# Mutating a nanobody against the S4 domain of tyrosine–tRNA ligase

The target is the S4 RNA-binding domain of tyrosine–tRNA ligase from Mycoplasma mycoides subsp. mycoides SC.

Target sequence: TKVIDALIEVKAASSKREAREFLTNKAIMINNQIIEDENTLISSFDLIQNKYLLVKKGKKKYFVILIK

Starting nanobody, numbered sequentially along the chain: QVQLQESGGGLVQAGSSLRLACAATGSVSSILQMGWYRQAPGKQRGMVAIINSIGNTDYADSVKGRFTISRDNAKNTVYLQMNSLKPEDTATYYCHAVFLSYSSGRYSVDQYWGQGTQVTVSS

Predicted starting complex, target first:
């Protein structure tokens, strides 16, 4: 699963276009690192409690990705 | 629920150090990230330092090299070591937590803020 698709799934973005804008504008952090490449795989990140990724959007918004 | 208790603020001279602590209680296993934000009069609240539960950190550029965030997992406490303090660091410092929430059959995240502790740095 690519980060761009995960952003849509958790409703951090409403479309691929919007998700690309957030990524290119450096508005997305995962594991407290800026993620710019929309093709980044969700599987490449260390998980919180072996289950979760925490997404920070901008300065104050957070979303959680649940990994099976 | 998560509860946050800050301590360690005060009035110090420029060049001094302070160490802030924020202890979390309650549903602490649900905490995904903790951090410190600050707000000076007339300014917006801004991130100072954050640390997630697996140890990844980020810092505001203005504090890099001077401030260090750390986490004591046994005590569910985060610390902010503030060295080489400047008058520009004067602000109310707020502890912040991001935690997993489950409601209405789905997972989301919630945020919680401490009451704040004042740090005043005089020249």
């Amino acid at each position: 699963t690519k980060v761009i698709d995960a952003l849509i799934e958790v409703k951090a973005a409403s479309s691929k276009r919007e998700a690309r804008e957030f990524l290119t504008n450096k508005a997305i952090m995962i594991n407290n690192q800026i993620i710019e490449d929309e093709n980044t795989l969700i599987s490449s990140f260390d998980l919180i409690q072996n289950k979760y990724l925490l997404v920070k959007k901008g300065k104050k918004k957070y979303f959680v990705i649940l990994i099976k | 629920q998560v509860q946050l208790q800050e301590s360690g603020g005060g009035l110090v001279q420029a060049g001094s150090s302070l160490r802030l602590a924020c202890a979390a209680t309650g549903s602490v296993s649900s905490i995904l990230q903790m951090g410190w934000y600050r707000q000076a009069p007339g300014k917006q609240r801004g991130m100072v330092a954050i640390i997630n539960s697996i140890g990844n950190t980020d810092y505001a550029d203005s504090v890099k090299g001077r401030f260090t965030i750390s986490r004591d997992n046994a005590k569910n406490t985060v610390y902010l070591q503030m060295n080489s303090l400047k008058p520009e660091d004067t602000a109310t410092y707020y502890c912040h937590a991001v935690f997993l929430s489950y409601s209405s059959g789905r997972y989301s995240v919630d945020q919680y803020w401490g009451q704040g502790t004042q740090v005043t740095v005089s020249s």

Every structure and outcome here comes from a computer prediction, and none from a bench measurement.

## 1. F99R

Upon F99R, the complex is predicted to form more readily. Neither the phenylalanine nor the arginine at this CDR3 position keeps steady contact with the target, so the contacts do not explain the gain. A charged side chain might suit the loop's surroundings better, but that is conjecture. This mutant becomes the template.

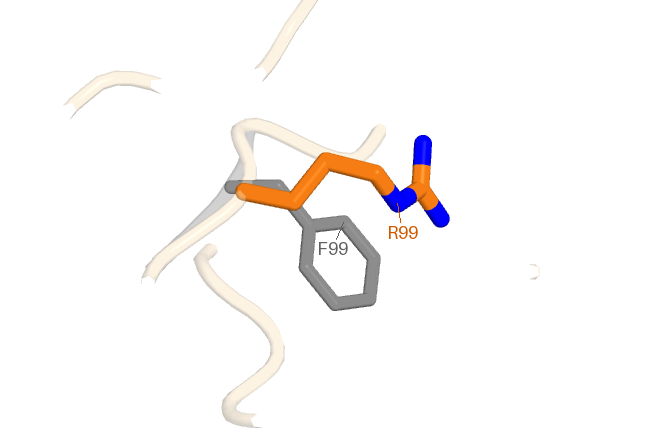
F99R, with the old side chain gray and the new one orange; target residues are blue in the close-ups, though none is near enough to appear here. Throughout, dashed lines are the polar contacts of just the one model drawn; the discussion ignores those that don't recur across predictions.

## 2. R106G

If R106G were made, binding would probably be untouched. Arg106 in CDR3 has no lasting contact with the target, and neither does glycine. A long, charged side chain can apparently go from here at little cost. The template keeps Arg106.

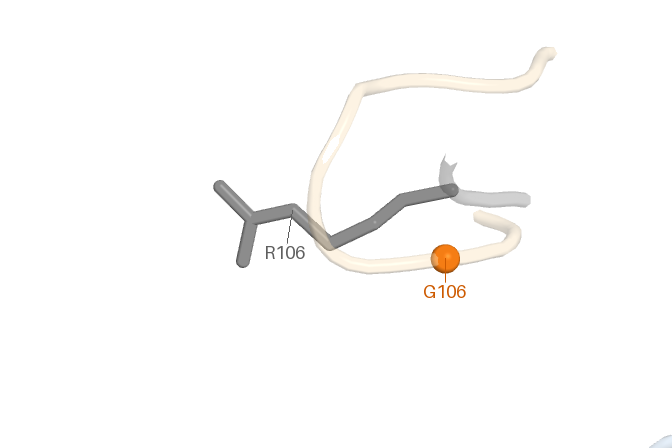
R106G, with no target residue close enough to draw.

## 3. Y107F

In terms of predicted binding, Y107F makes the nanobody inferior to the template. Tyr107 in CDR3 rests against the target's Leu66, and phenylalanine does the same. The only chemical difference is the hydroxyl, which therefore seems to matter, although no hydrogen bond to the target shows why. Tyr107 stays.

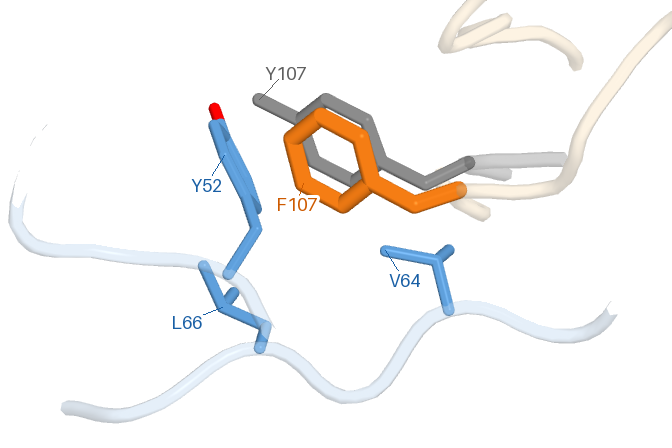
Y107F beside the target's Tyr52, Val64 and Leu66.

## 4. I51E

Computed affinity after I51E stands level with that of the template. Ile51 in CDR2 only grazes the target's Asn32, as does glutamate. The interface presumably asks too little of this side chain to register even a switch from hydrophobic to acidic. The mutation is not carried forward.

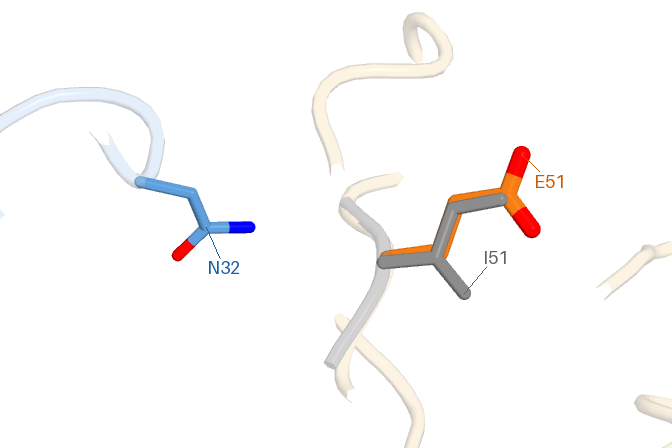
I51E near the target's Asn32.

## 5. Y107W

Following Y107W, the modelled complex shows impaired binding. The larger indole gives up tyrosine's contact with the target's Leu66 and merely brushes the target's Tyr52. With phenylalanine also falling short, this CDR3 site appears to want tyrosine's particular combination of ring size and hydroxyl, and the template retains it.

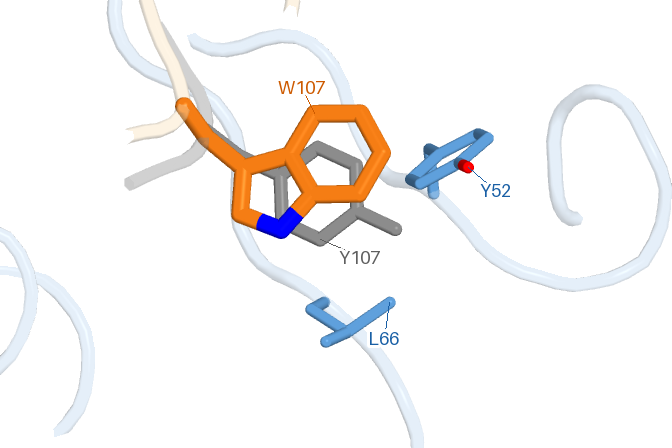
Y107W with the target's Tyr52 and Leu66.

## 6. N52I

For N52I, the prediction is that binding deteriorates sharply. Asn52 in CDR2 lightly touches the target's Asn31 and Asn32, whereas isoleucine presses against Asn31 and Ile48.

The binder's Asn56 gains a hydrogen bond to the backbone of target Asn31 but stops packing against that residue. The binder's Leu32 also loses target Ile48, and its Val98 loses target Leu54. A branched hydrophobe beside this polar loop seems to make its own contacts at its neighbours' expense. Asn52 is kept.

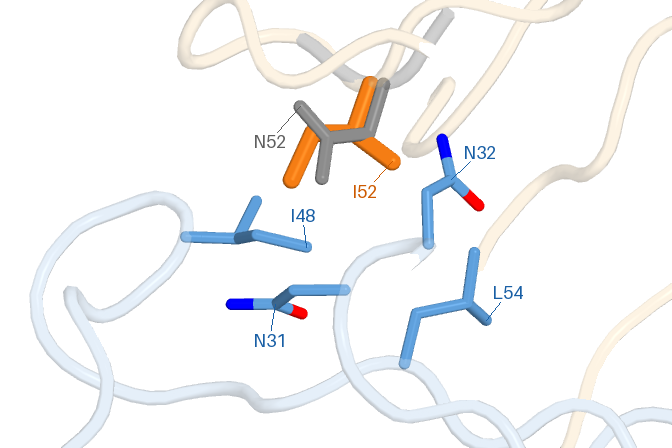
N52I among the target's Asn31, Asn32, Ile48 and Leu54.

## 7. L32Y

Upon L32Y, the complex is expected to form far less readily. Leu32 in CDR1 sits against a hydrophobic pair on the target, Ile48 and Leu54. Tyrosine keeps Ile48, reaches the target's Gln49 and Tyr52, and hydrogen-bonds to Gln49, but leaves Leu54.

Elsewhere, the binder loses the hydrogen bonds from its Ser29 backbone to target Gln49 and from its Tyr37 to target Tyr62, and its Gln33 comes off target Leu54. The ring is probably too bulky to let the rest of the interface settle. The template keeps leucine.

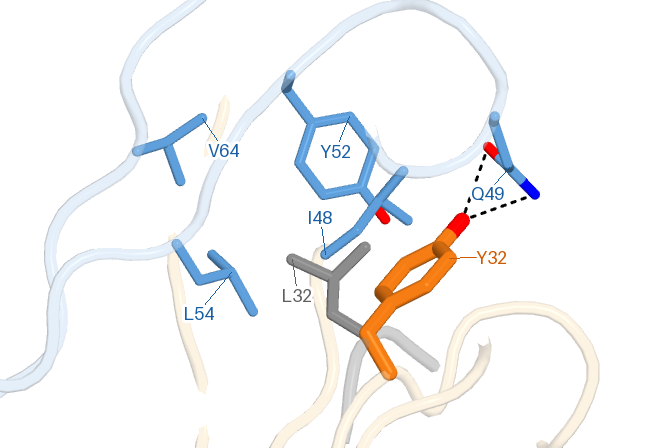
L32Y with the target's Ile48, Gln49, Tyr52, Leu54 and Val64.

## 8. T57Y

If T57Y were made, binding would probably stay much the same. Threonine and tyrosine at this CDR2 position both just skim the target's Asn32, suggesting that the added bulk lies mostly outside the interface. The binder's Asn52 picks up a contact with target Ile48, to no evident benefit. Thr57 remains.

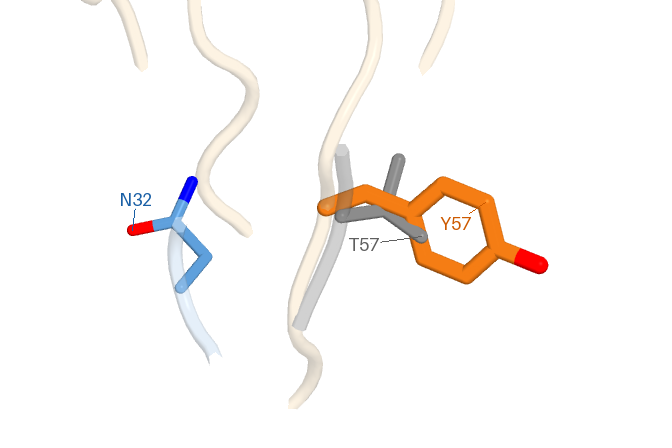
T57Y near the target's Asn32.

## 9. N52Y

As a binder, the N52Y mutant is predicted to be far inferior to the template. Where asparagine only brushes the target's Asn31 and Asn32, the new ring leans on Asn32, as the binder's Asp58 now does too.

In exchange, the binder's Gln33 loses its hydrogen bond to Asn32, its Ile50 loses contact with the same residue, and its Asn56 comes away from Asn31. Like isoleucine, tyrosine seems to crowd the residues that hold this target loop. It is not adopted.

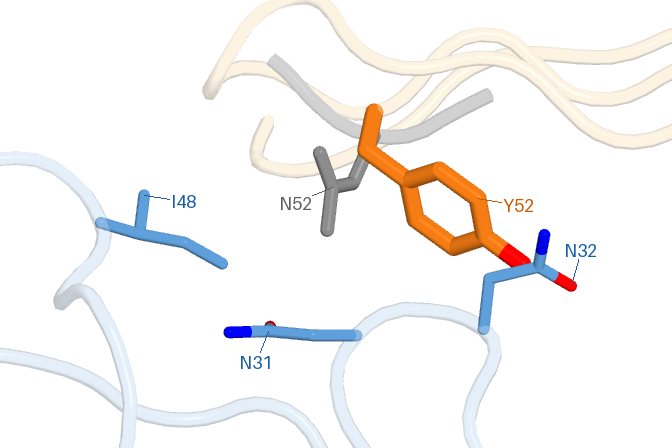
N52Y beside the target's Asn31, Asn32 and Ile48.

## 10. I54W

Predicted affinity after I54W stands far below that of the template. Ile54 in CDR2 fits against the target's Asp46 and Ile48. With tryptophan, the nanobody cannot be placed reliably on the target, so no new contacts can be assigned. A plausible reading is that the indole is too large for the spot. Ile54 stays.

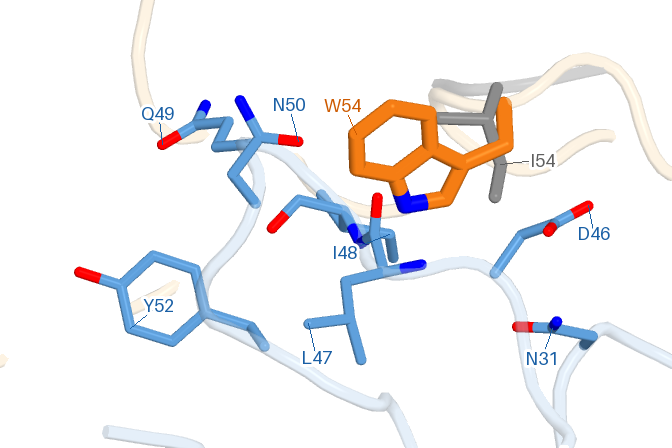
I54W laid onto the template's pose, with the target's Asn31, Asp46, Leu47, Ile48 and Gln49 among the residues drawn.

## 11. D58Y

Following D58Y, the modelled complex shows improved binding. Asp58 in CDR2 lies against the target's Met29 alone, while tyrosine keeps that contact and extends to Asn32 and Ile34. Methionine and isoleucine offer a greasy surface that an aromatic ring should cover better than a short carboxylate can.

The binder's Gln33 loses its hydrogen bond to target Tyr62, evidently an affordable price. This mutant, carrying both F99R and D58Y, becomes the template.

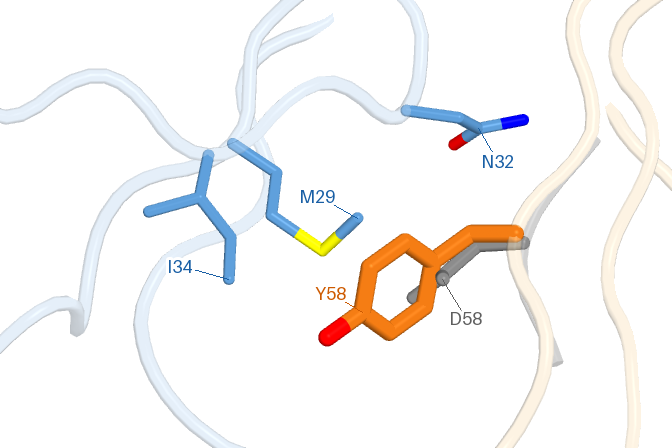
D58Y with the target's Met29, Asn32 and Ile34.

## 12. V98I

The computed verdict on V98I is that binding deteriorates. Val98 in CDR3 nestles against the target's Leu54 and Tyr62, and isoleucine has the same partners. The contacts give no clear reason for the drop, though the fit may already be too snug for an extra carbon. Valine is retained.

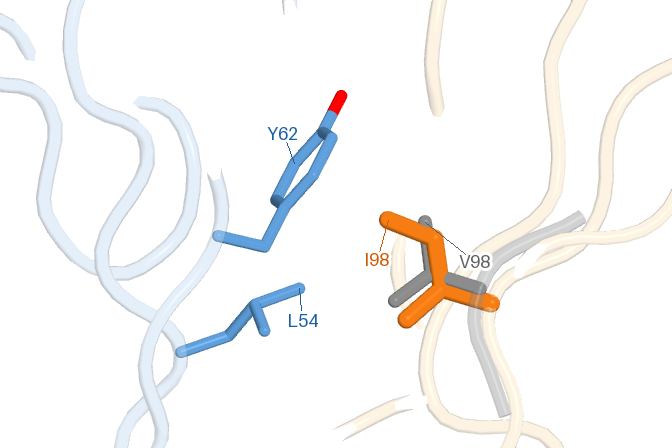
V98I against the target's Leu54 and Tyr62.

## 13. L32Y

Upon L32Y, this time in the template carrying Tyr58, the complex is predicted to form far less readily. Here the binder's Leu32 has target Leu54 as its steady partner, and the tyrosine mutant yields no trustworthy binding geometry. The improvement in CDR2 does not appear to make room for a ring in CDR1, so Leu32 stays.

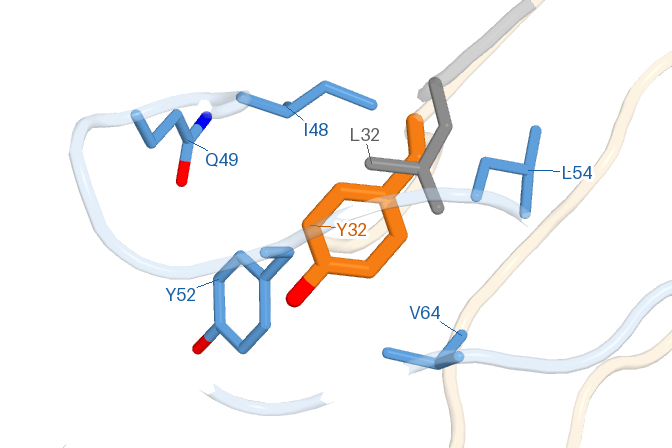
L32Y in the Tyr58 template, with the target's Ile48, Gln49, Tyr52, Leu54 and Val64.

## 14. Q33N

If Q33N were made, binding would probably be severely compromised. Gln33 in CDR1 both hydrogen-bonds to the target's Asn32 and lies against its Leu54. Asparagine has the same amide on a chain one methylene shorter, yet loses the bond and keeps only a glancing contact with Leu54. Reach seems essential here, and the template keeps glutamine.

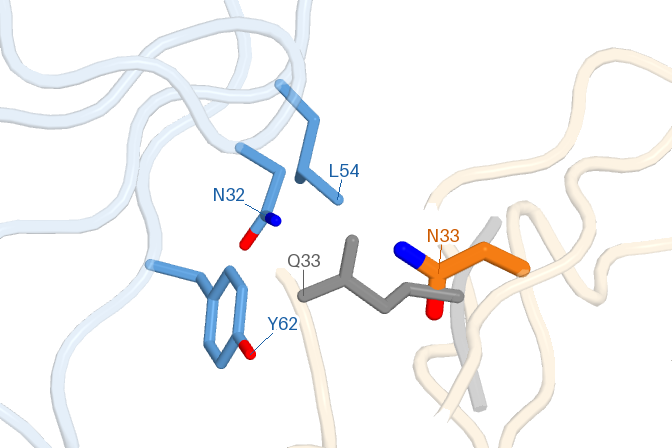
Q33N with the target's Asn32, Leu54 and Tyr62.

## 15. Q33S

For binding the target, Q33S presumably makes the nanobody inferior to the template. Serine only skims the target's Asn32 and Leu54, replacing neither glutamine's hydrogen bond nor its packing. The binder's Tyr107 also loses a contact it makes in this template, with target Tyr52.

Again the side chain looks too short, though the contacts do not explain why serine costs less than asparagine. Gln33 remains.

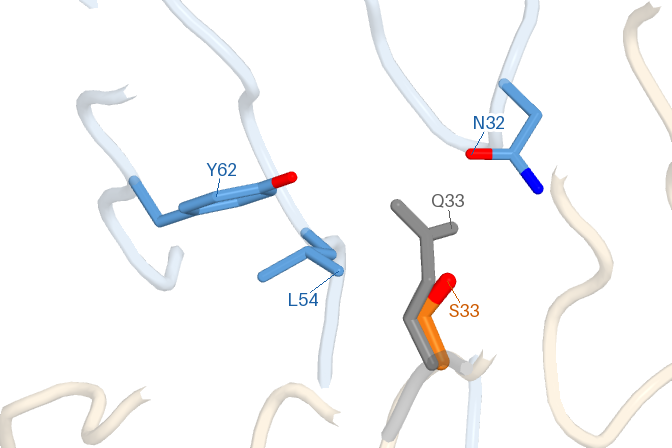
Q33S with the target's Asn32, Leu54 and Tyr62.

## 16. N52M

Modelled affinity after N52M stands far below that of the template. Methionine trades asparagine's light touch on the target's Asn31 and Asn32 for firmer contact with Asn31 and Ile48. The binder's Tyr58 gains a hydrogen bond to the Asn31 backbone, and its Val109 picks up target Phe63 and Val64.

However, binder Leu32 leaves target Leu54, binder Tyr37 loses its hydrogen bond to target Tyr62, and binder Asn56 no longer lies against Asn31. That last loss is shared by all the position 52 mutants, suggesting that a bulkier, more hydrophobic residue disturbs CDR2 even when it is flexible. Asn52 is kept.

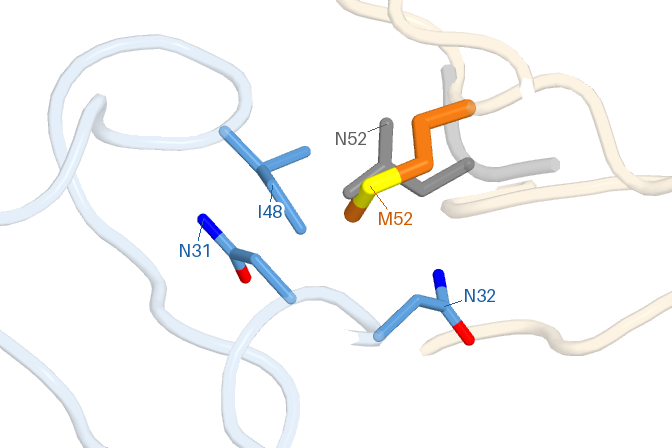
N52M beside the target's Asn31, Asn32 and Ile48.

## 17. I54F

Following I54F, the predicted complex shows greatly impaired binding. Phenylalanine abandons isoleucine's seat on the target's Asp46 and Ile48 and only grazes Leu47, Gln49 and Asn50.

The binder's Leu32, Tyr58 and Val109 gain contacts with target Tyr52, Asn31 and Val64, respectively. But its Ser29 loses the backbone hydrogen bond to target Gln49, and its Gln33 and Ile50 both let go of target Asn32. As with tryptophan, the ring probably does not fit, and here the nanobody seems to shift around it. Isoleucine stays.

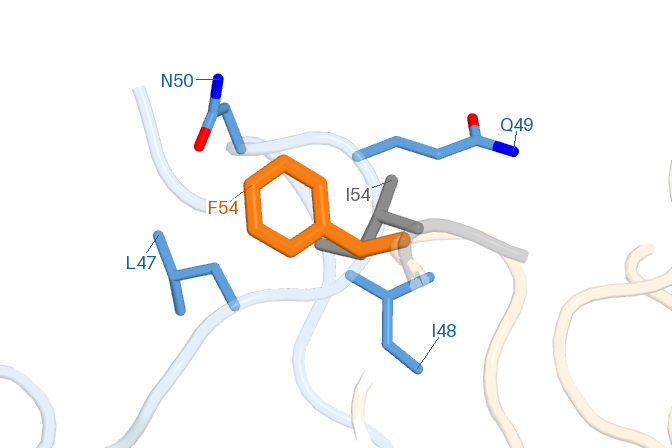
I54F with the old binder laid onto the new pose, beside the target's Leu47, Ile48, Gln49 and Asn50.

## 18. L32R

With L32R, the expectation is that binding deteriorates steeply. Leucine's contact with the target's Leu54 has no identifiable replacement, because the mutant finds no dependable docking arrangement. Arginine is long and charged, a poor match for a hydrophobic patch. Taken with tyrosine, it suggests that this CDR1 site needs something compact and nonpolar. The template is unchanged.

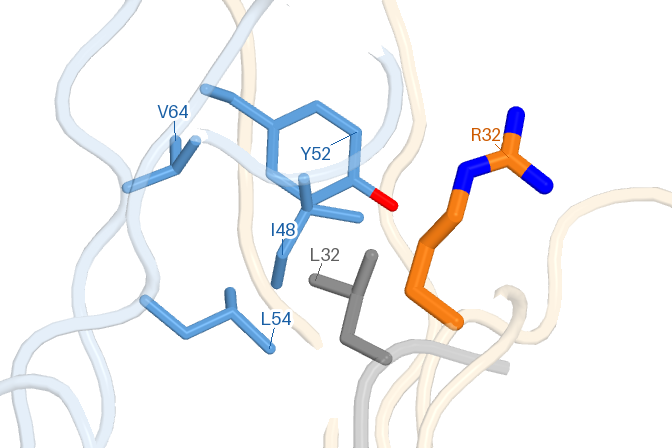
L32R with the target's Ile48, Tyr52, Leu54 and Val64.

## What this target wants from a binder

The best design carries F99R and D58Y. It is predicted to bind far better than the starting nanobody, and its interface is modelled with confidence.

Final sequence: QVQLQESGGGLVQAGSSLRLACAATGSVSSILQMGWYRQAPGKQRGMVAIINSIGNTYYADSVKGRFTISRDNAKNTVYLQMNSLKPEDTATYYCHAVRLSYSSGRYSVDQYWGQGTQVTVSS

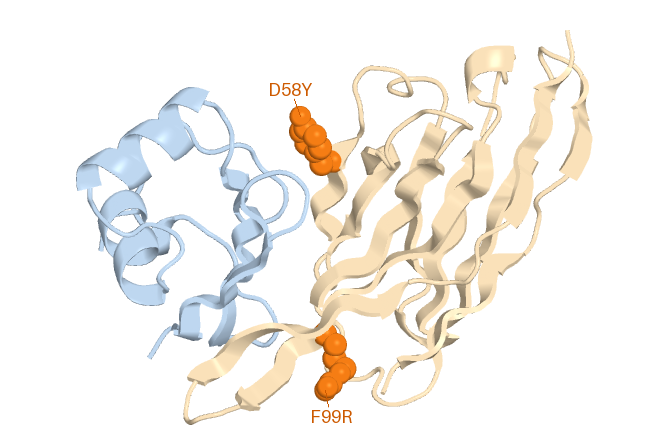
The whole final complex, with the target pale blue, the binder pale orange, and the side chains introduced by F99R and D58Y as orange spheres.

On the target's strands, the predictions favor closely fitted hydrophobic side chains. The binder's Leu32 covers target Leu54, and its Val98 meets Leu54 and Tyr62. Binder Tyr107 lies across target Tyr52 and Leu66, where it outperforms both phenylalanine and tryptophan. The one modelled gain with a visible explanation comes from binder Tyr58, whose ring spans target Met29, Asn32 and Ile34.

Around the target's loops, the predictions favor exact length and modest size. The binder needs glutamine's reach at position 33 to hydrogen-bond to target Asn32 while touching Leu54. It does best with a small, polar asparagine at 52, beside target Asn31 and Asn32, and with isoleucine at 54, against target Asp46 and Ile48.

Other binder residues contribute, although their preferences are untested. Tyr37, His96, Val109 and Gln111 surround target Tyr62, with Gln111 also bonding to the backbone of target Lys60. Leu100 meets target Tyr52 and Val64, Ile50 and Asn56 hold the target's Asn31–Asn32 loop, and the Ser29 backbone bonds to target Gln49. Away from these close contacts, arginine is favored over phenylalanine at binder position 99 for unclear reasons, while positions 51, 57 and 106 tolerate the mutations tried.

The predictions argue against aromatic rings at binder positions 32 and 54, arginine at 32, larger or greasier residues at 52, a shorter side chain at 33, and extra bulk at 98. Above all, they disfavor a new contact that comes at the cost of the surrounding packing and hydrogen bonds.